# Fitting a helical minibinder to a DUF413 domain

The site on this DUF413 domain-containing protein from Colwelliaceae posed a problem of mixed chemistry. Greasy leucine, isoleucine and methionine side chains lay close to charged groups and exposed loop backbone. A binder had to cover the nonpolar surface without stranding the polar groups, which give up favorable contacts with water when buried.

Target sequence: MDTTIRIGSRMFLGDITFSHGISRSGYFNKRESLDLEMYGLTLEGLYSGVLSPTNEEEQLFVDQVMVDEPSNVYAVKLWKKYLEAIQKSKRRHGFMASESKSSAPAPALAEVEMDDF

Starting binder, 93 residues: SYTKKEYLEKMAESLENEDVESTYKYFKEWAKIAKKDFEEEGSEEAKEKLALLKLYHRLFRKLYDLYKEDPEDGKEFVVNPFRNLLKAARELN

This is the structural model for those sequences.
């Protein structure tokens, strides 16, 4: 993307449920994946408040990312798409994890105390 | 052959002309020298810069591969990320 948003200090791998990373998650095209890998750590920091904005584009991201309305800012659209993909991935991962647990008896007894089973 | 600084300048000139092939070529030559310099220094600061160098090299390569898949369309996508990576590479010096 054409941006003044800071490159992250590490490649952004996404949520832990993306077991093979963002590019192999199936939720993003190659350009979106590269944009998230390159800038996602910065976007995460700005979104959480760990990073303060250092320029107008980063400030615009902070101002618009919290608003529950469509945004014309690509970085905002990309980050919101990423947050939605996390929810989709958690549902898919939970479904697969549930099937796996039904076939793994011994550790499952120790984990039966978990609220969701 | 060029110095580390001269390779950065050649990279910047190539990128101004939107010459993705030459930009990536000069980045690789710069990265070889920078990697050697950071490895020889061996300080904690140099280790952090080496980690960033490896990150920037990996990002450059992924962008270059995308460009190679469709150079006409890929050029519009990779030129500005390359500018951002060039700026980041200069800050390592």
């Amino acid at each position: 993307m054409d941006t003044t948003i800071r490159i992250g200090s590490r490649m952004f791998l996404g949520d832990i449920t993306f077991s093979h990373g963002i590019s192999r998650s199936g939720y993003f095209n190659k350009r979106e994946s590269l944009d998230l890998e390159m800038y996602g750590l910065t976007l995460e920091g700005l979104y959480s408040g760990v990073l303060s904005p250092t320029n107008e584009e980063e400030q615009l991201f902070v101002d618009q990312v919290m608003v529950d309305e469509p945004s014309n800012v690509y970085a905002v659209k990309l980050w919101k798409k990423y947050l939605e993909a996390i929810q989709k991935s958690k549902r898919r991962h939970g479904f697969m994890a549930s099937e796996s647990k039904s076939s793994a008896p011994a550790p499952a007894l120790a984990e039966v105390e978990m609220d969701d089973f | 052959s060029y110095t580390k600084k001269e390779y950065l300048e050649k990279m910047a000139e190539s990128l101004e002309n939107e010459d993705v092939e030459s930009t990536y070529k000069y980045f690789k030559e710069w990265a070889k020298i920078a990697k050697k310099d950071f490895e020889e220094e061996g300080s904690e600061e140099a280790k952090e810069k080496l980690a960033l160098l490896k990150l920037y090299h990996r990002l450059f390569r992924k962008l270059y591969d995308l460009y190679k898949e469709d150079p006409e369309d890929g050029k519009e996508f990779v030129v500005n990320p390359f500018r951002n990576l060039l700026k980041a590479a200069r800050e390592l010096n």

Every structure and every effect on binding described here was predicted by computation, and none was measured.

In the starting model, the binder met the target with helices 3 and 4. Binder Leu52, Leu55, Leu59 and Leu85 covered a surface formed by target Ile7, Ser9, Arg10, Met11 and Met38, while binder Leu66 and Phe77 flanked target Leu34. Binder Lys62 and Glu69 formed salt bridges with target Glu37 and Lys30, respectively. Each mutant was built on and compared with the parent sequence, meaning the best design up to that point.

## E69Q

Predicted affinity decreased with E69Q. Binder Glu69, in helix 3, had formed a salt bridge with target Lys30, whereas glutamine offered only a hydrogen bond. The side chains are nearly the same size, so the missing negative charge was the likely cause. The change was dropped.

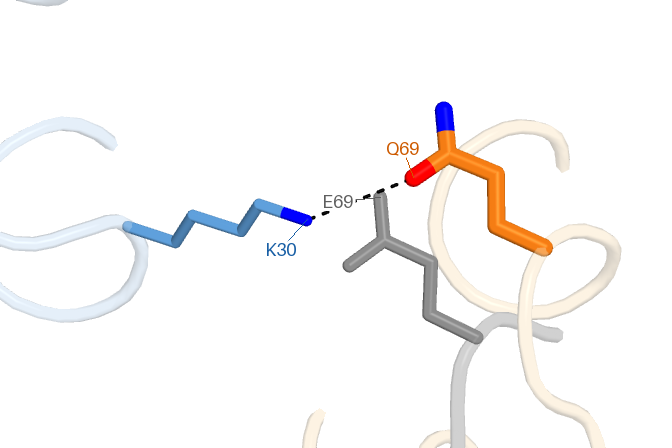
E69Q beside target Lys30, with the old side chain in gray, the new one in orange and target residues in blue. Throughout, dashed lines are the polar contacts of just the one model drawn; only those that persist from model to model count as bonds in the text.

## L63F

The L63F mutant was predicted to bind better. Binder Leu63, in helix 3, had only grazed target Leu34 and Met38, but phenylalanine rested against both. The larger ring probably filled spare room over this nonpolar patch. Elsewhere, binder Arg58 reached target Leu109, and binder Pro81 lost touch with Met38. This mutant became the parent sequence.

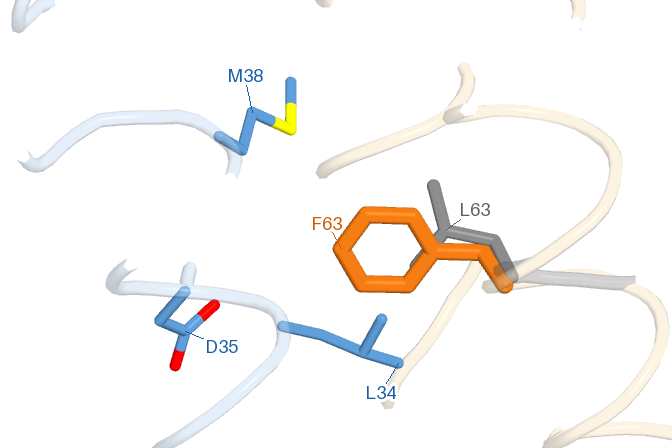
L63F with target Leu34, Asp35 and Met38, the old binder superimposed on the new pose.

## A88Y

A88Y caused a large decrease in predicted affinity. Binder Ala88, in helix 4, had sat at the fringe of target Ile7. With tyrosine there, the complex could not be modelled reliably, so no new contacts could be assigned. The ring may have been too bulky for the space beside the target loop. Alanine was retained.

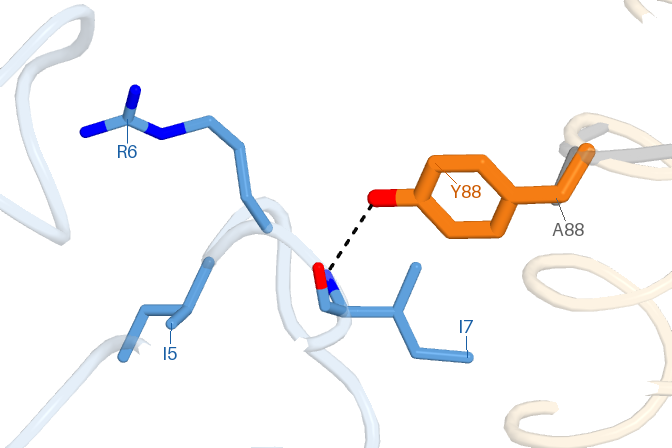
A88Y near target Ile5, Arg6 and Ile7.

## L55N and F77Y

Together, L55N and F77Y were predicted to bind much worse. In binder helix 3, Leu55 had lain across target Ser9, Arg10 and Met11. Asparagine stayed against Ser9 and Arg10 and hydrogen-bonded to the backbone of Gly8 and Met11. In helix 4, Tyr77 kept the phenylalanine's contact with target Arg31 and added Lys30 and Leu34.

However, the salt bridge from binder Glu69 to Lys30 disappeared, and binder Asn84 switched its backbone partner from target Thr3 to Met1. The new hydrogen bonds may not have repaid the loss of nonpolar cover and charge pairing. The two changes could not be judged separately, and neither was kept.

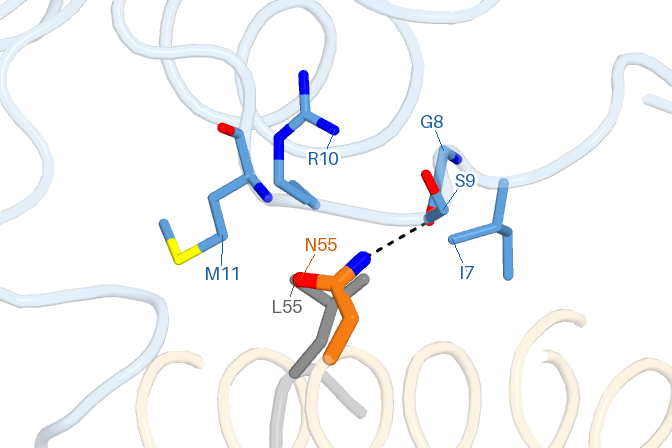
L55N against the target stretch from Ile7 to Met11.

## E16K

E16K left predicted affinity about the same. Position 16, in binder helix 1, made no lasting contact with the target under either charge. Binder Arg58 lost its contact with target Leu109 at no apparent cost. The parent sequence stayed as it was.

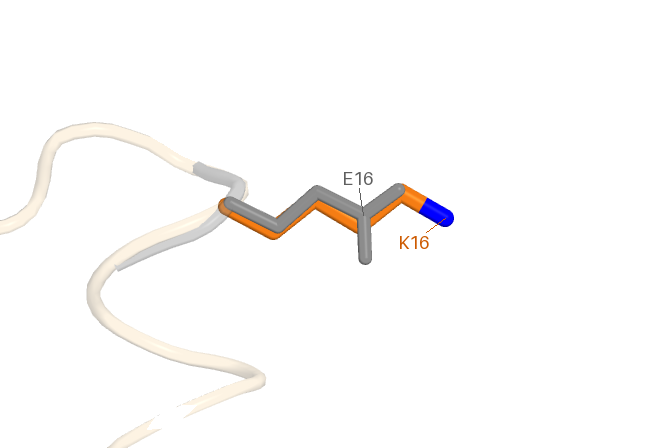
E16K, with no target residue near enough to be drawn.

## K5E and E18K

Predicted affinity increased when K5E was combined with E18K. Neither binder position, 5 in helix 1 or 18 in the following loop, engaged the target before or after. Binder Pro81 regained target Met38, while binder Lys32 lost target Phe117.

These contacts did not clearly explain the gain. The swap preserved net charge, and an effect on the binder's own helices was possible, since glutamate tends to suit the start of a helix and lysine its far end. Both changes entered the parent sequence, their separate contributions unknown.

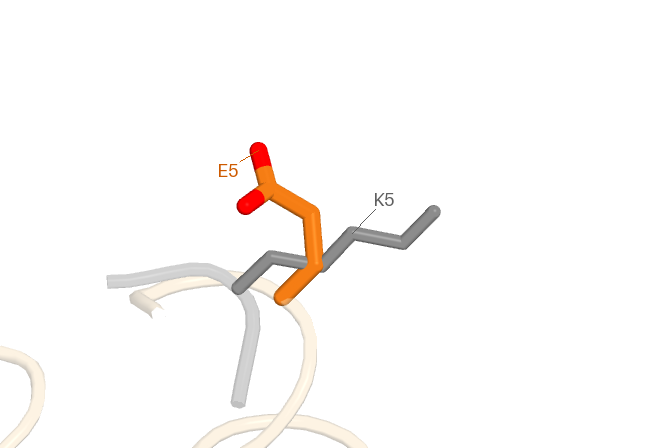
K5E, with no target residue within drawing range.

## F63N and E69S

The mutant carrying F63N and E69S, both in helix 3, was predicted to bind far worse. Binder Asn63 still touched target Leu34 but no longer reached Met38, and Ser69 lost the salt bridge to target Lys30. Binder Leu59 and Leu66 also came away from target Met11 and Leu34, respectively. Shorter polar side chains seemed to have loosened the helix along its length, though the blame could not be divided. Both changes were discarded.

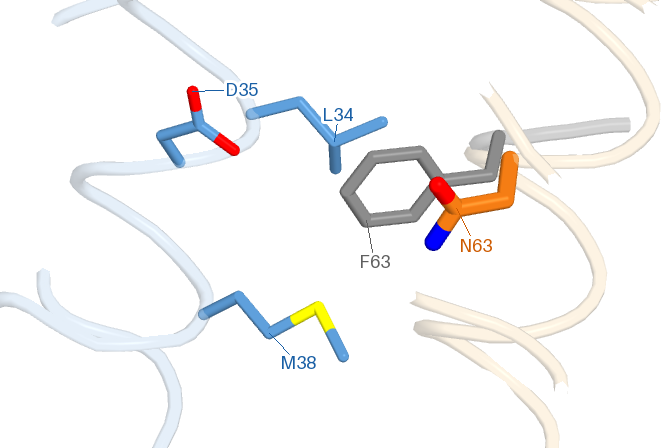
F63N facing target Leu34, Asp35 and Met38.

## D73Y

With D73Y, predicted affinity decreased. Binder Asp73, in helix 4 of the parent sequence, had formed a salt bridge with target Arg31, and tyrosine found no stable partner. Binder Leu66 also lost Arg31 and Pro81 lost target Met38, although Lys62 gained target Met11. An aromatic ring was apparently a poor substitute for a carboxylate beside this arginine, and Asp73 stayed.

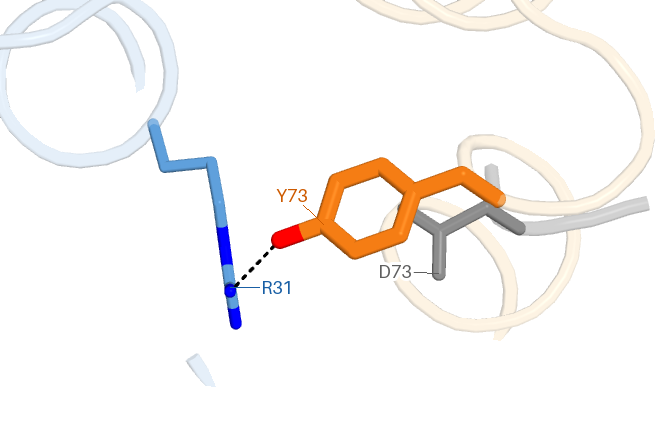
D73Y next to target Arg31.

## E69M

Predicted affinity fell steeply with E69M. Binder Met69 lay against target Lys30 but could not reproduce the glutamate's salt bridge. As in the previous mutant, binder Lys62 gained target Met11 and Pro81 lost Met38. Read alongside E69Q, this suggested an order of preference opposite Lys30: a charged partner, then a neutral hydrogen bond, then nonpolar contact alone. The change was not kept.

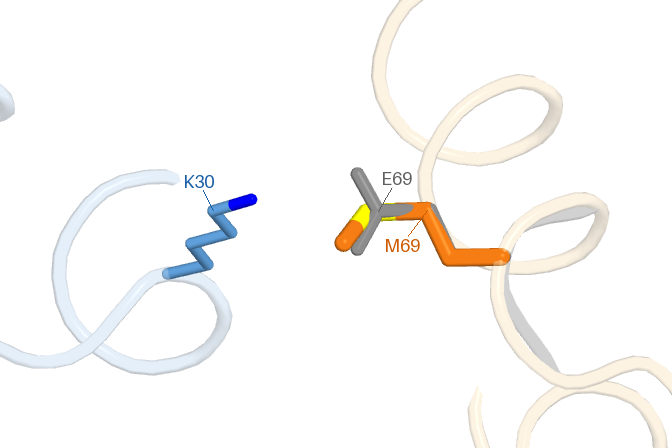
E69M next to target Lys30.

## G74N

G74N increased predicted affinity. Binder Gly74, in helix 4, had made only marginal contact with target Arg31, and asparagine formed a hydrogen bond to it. The amide probably helped by giving the arginine another polar partner beside binder Asp73, and replacing a flexible glycine may also have steadied the helix. Binder Leu66 lost its contact with Arg31, while Lys62 gained target Met11. This mutant became the parent sequence.

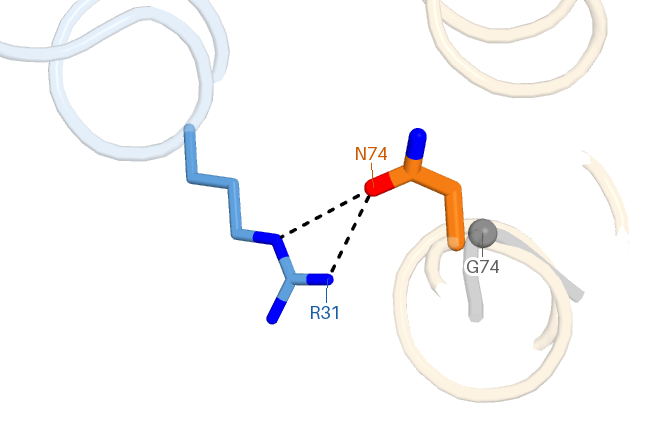
G74N beside target Arg31.

## K62L

The K62L mutant was predicted to bind about as well as the parent sequence. In binder helix 3, leucine preserved the lysine's contacts with target Met11 and Leu34 but gave up the salt bridge to target Glu37. Binder Asn80 also picked up target Met1. This ion pair appeared to matter less than those to Lys30 and Arg31. With nothing gained, Lys62 remained.

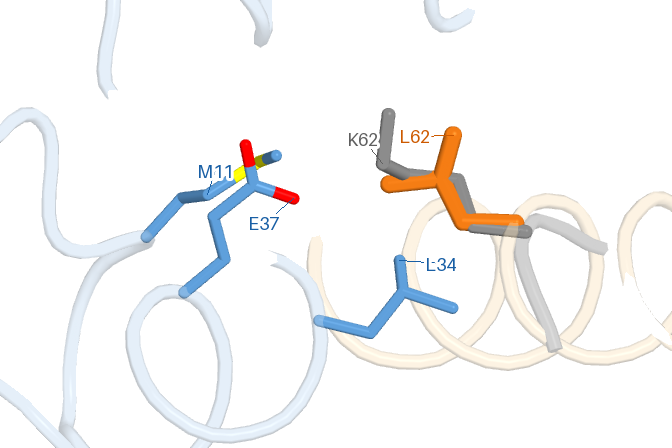
K62L among target Met11, Leu34 and Glu37.

## H57K

No clear shift in predicted affinity followed H57K. Binder His57, in helix 3, had rested against target Asp116 and Phe117. Lysine held neither, despite the nearby negative charge. These residues end the target chain, and a mobile tail might contribute little even when touched. The change was set aside.

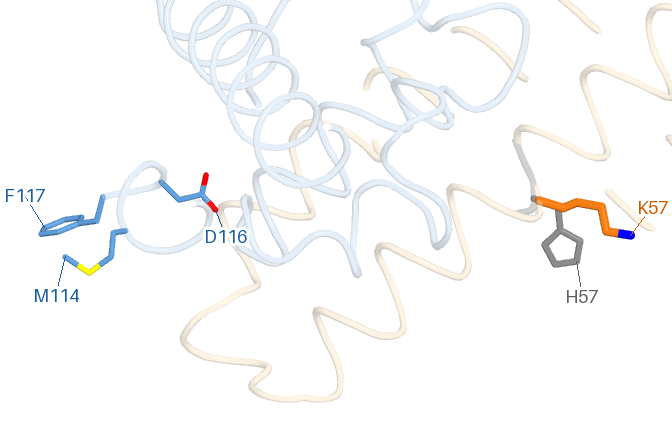
H57K near target Met114, Asp116 and Phe117.

## D73G and F77I

D73G with F77I, both in helix 4, was predicted to bind worse. Binder Gly73 lost the aspartate's salt bridge and backbone hydrogen bond to target Arg31. Ile77 still touched Arg31 but lacked the phenylalanine's contact with target Asp35. The hydrogen bond from binder Asn74 to Arg31 also vanished, as did the contact between binder Leu85 and target Ile7.

Dismantling the polar network around Arg31 was a plausible cause, consistent with D73Y, but F77I may have contributed. Neither change was carried forward.

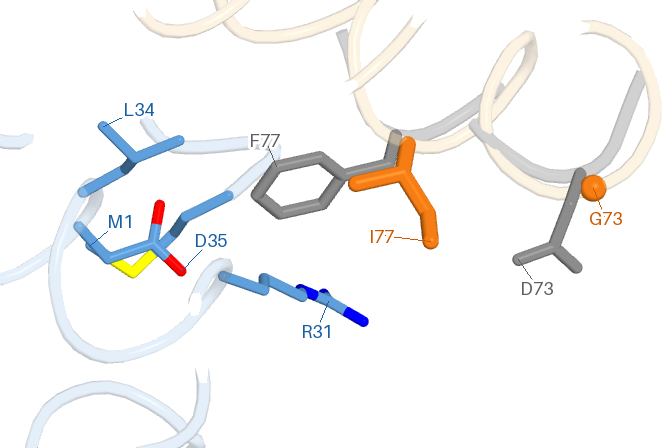
F77I and D73G with target Met1, Arg31, Leu34 and Asp35.

## K28E and K32I

Predicted affinity was essentially unchanged by K28E and K32I. Neither lysine, both in binder helix 2, had a persistent target contact in the parent sequence. Glu28 made none either, and Ile32 merely brushed target Phe117, probably too lightly to matter. The pair was not adopted.

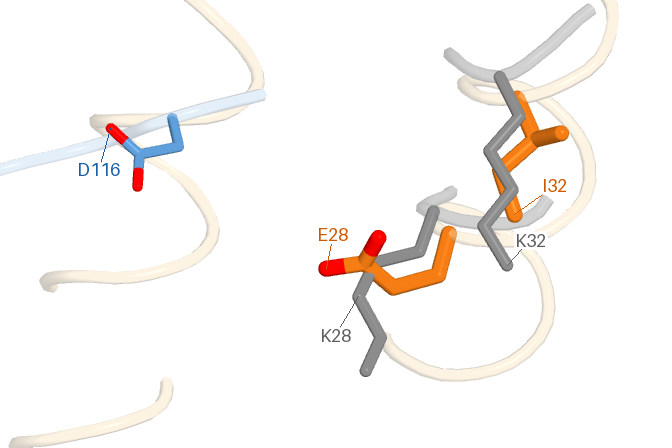
K32I and K28E in the vicinity of target Asp116.

## K28R

K28R also made little difference to predicted affinity. Like lysine and glutamate before it, arginine at binder position 28 did not engage the target, which suggested that charge mattered little there. Lysine was retained.

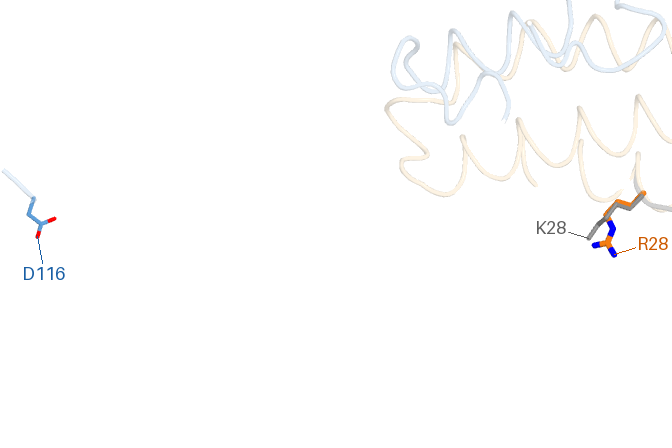
K28R in the vicinity of target Asp116.

## L53F and L59A

A large decrease in predicted affinity accompanied L53F and L59A, both in helix 3. Binder Leu53 had touched target Phe117, and Leu59 had spanned target Met11 and Met38. Neither replacement kept those contacts. Binder Lys62 also lost Met11, and Leu85 lost target Ile7.

Alanine probably left a gap between the methionines. That seemed the likelier cause, since losing Phe117 had been tolerated in H57K, but the bulkier Phe53 could also have disturbed the binder's fold. Both changes were dropped.

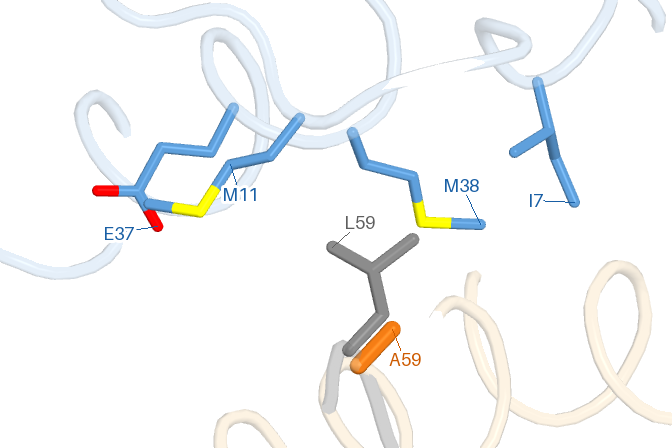
L59A with target Ile7, Met11, Glu37 and Met38.

## K62G

Predicted affinity held roughly level with K62G. Binder Gly62 lost target Glu37 and Met11 and kept only a slight contact with Leu34, and binder Leu59 also slipped off Met11. Tolerance of both glycine and leucine implied that the side chain at 62 contributed little, however well connected it looked. The parent sequence was unchanged.

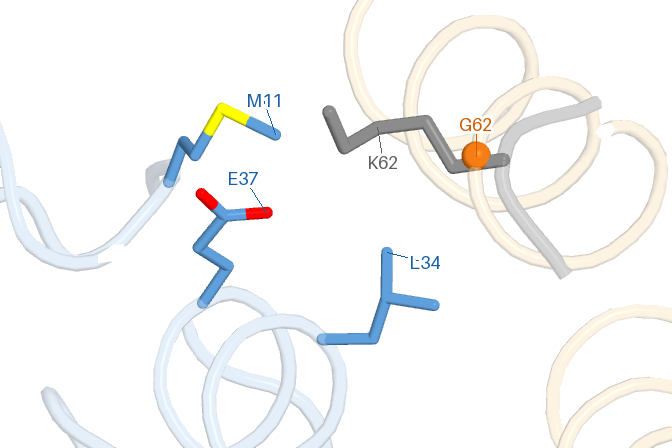
K62G with target Met11, Leu34 and Glu37.

## K32A

The K32A mutant was predicted to bind much like the parent sequence. Neither lysine nor alanine at this position in binder helix 2 held on to the target. Together with the earlier isoleucine, this pointed to a permissive position outside the main interface. The change was not kept.

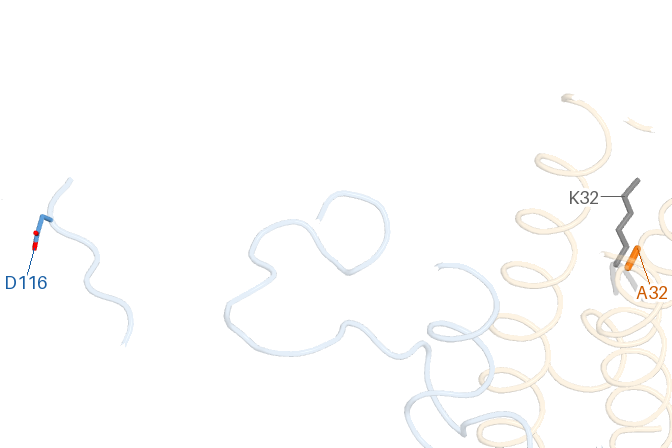
K32A in the vicinity of target Asp116.

## L59F

L59F produced no appreciable change in predicted affinity. Binder Phe59 kept the leucine's contacts with target Met11 and Met38 and extended to Glu37. The flexible methionines presumably accommodated the ring, but leucine already seemed to cover them adequately. Leu59 stayed.

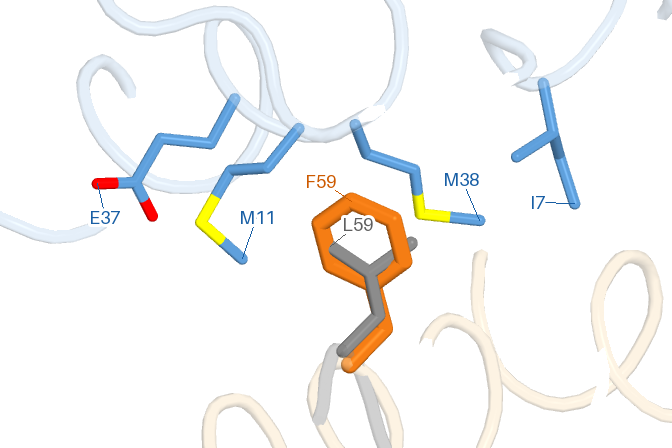
L59F with target Ile7, Met11, Glu37 and Met38.

## The resulting design

The best design carried K5E, E18K, L63F and G74N. It was predicted to bind far better than the starting sequence, and its interface was modelled with confidence.

Final binder: SYTKEEYLEKMAESLENKDVESTYKYFKEWAKIAKKDFEEEGSEEAKEKLALLKLYHRLFRKFYDLYKEDPEDNKEFVVNPFRNLLKAARELN

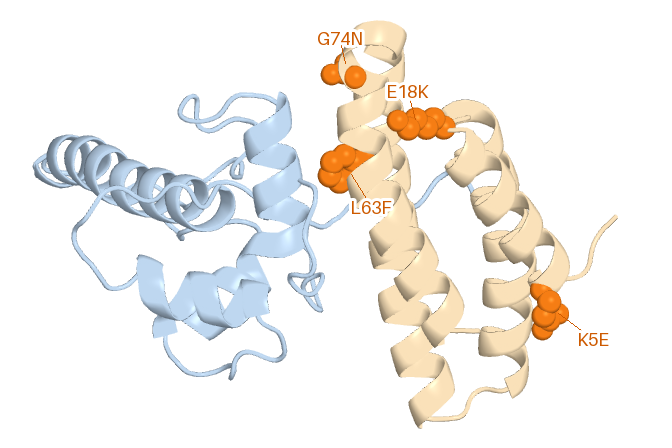
The final complex, with the target in pale blue, the binder in pale orange and side chains that differ from the start as orange spheres.

## What the target wants from a binder

The predictions favored substantial nonpolar side chains over target Met11, Leu34 and Met38. Phenylalanine outperformed leucine at binder position 63, and either served at 59. Binder Leu55, Leu66, Phe77 and Leu85 completed the cover, and Asn84 hydrogen-bonded to target Tyr39 and the Thr3 backbone, although none of these was tested alone.

At the basic edge of the site, the predictions favored acidic partners: binder Glu69 for target Lys30 and binder Asp73 for target Arg31, supported by a hydrogen bond from Asn74. The salt bridge to target Glu37 and the contacts with the target's tail appeared dispensable, and binder positions 16, 28, 32, 57 and 62 tolerated the changes tried. Glu5 and Lys18 were favored as a pair, for reasons the interface did not reveal.

The predictions argued against removing the charge at 69 or 73 and against a bulky residue such as tyrosine at 88, beside target Ile7. Small or polar replacements at 55, 59 and 63 also looked best avoided, though that evidence came only from double mutants.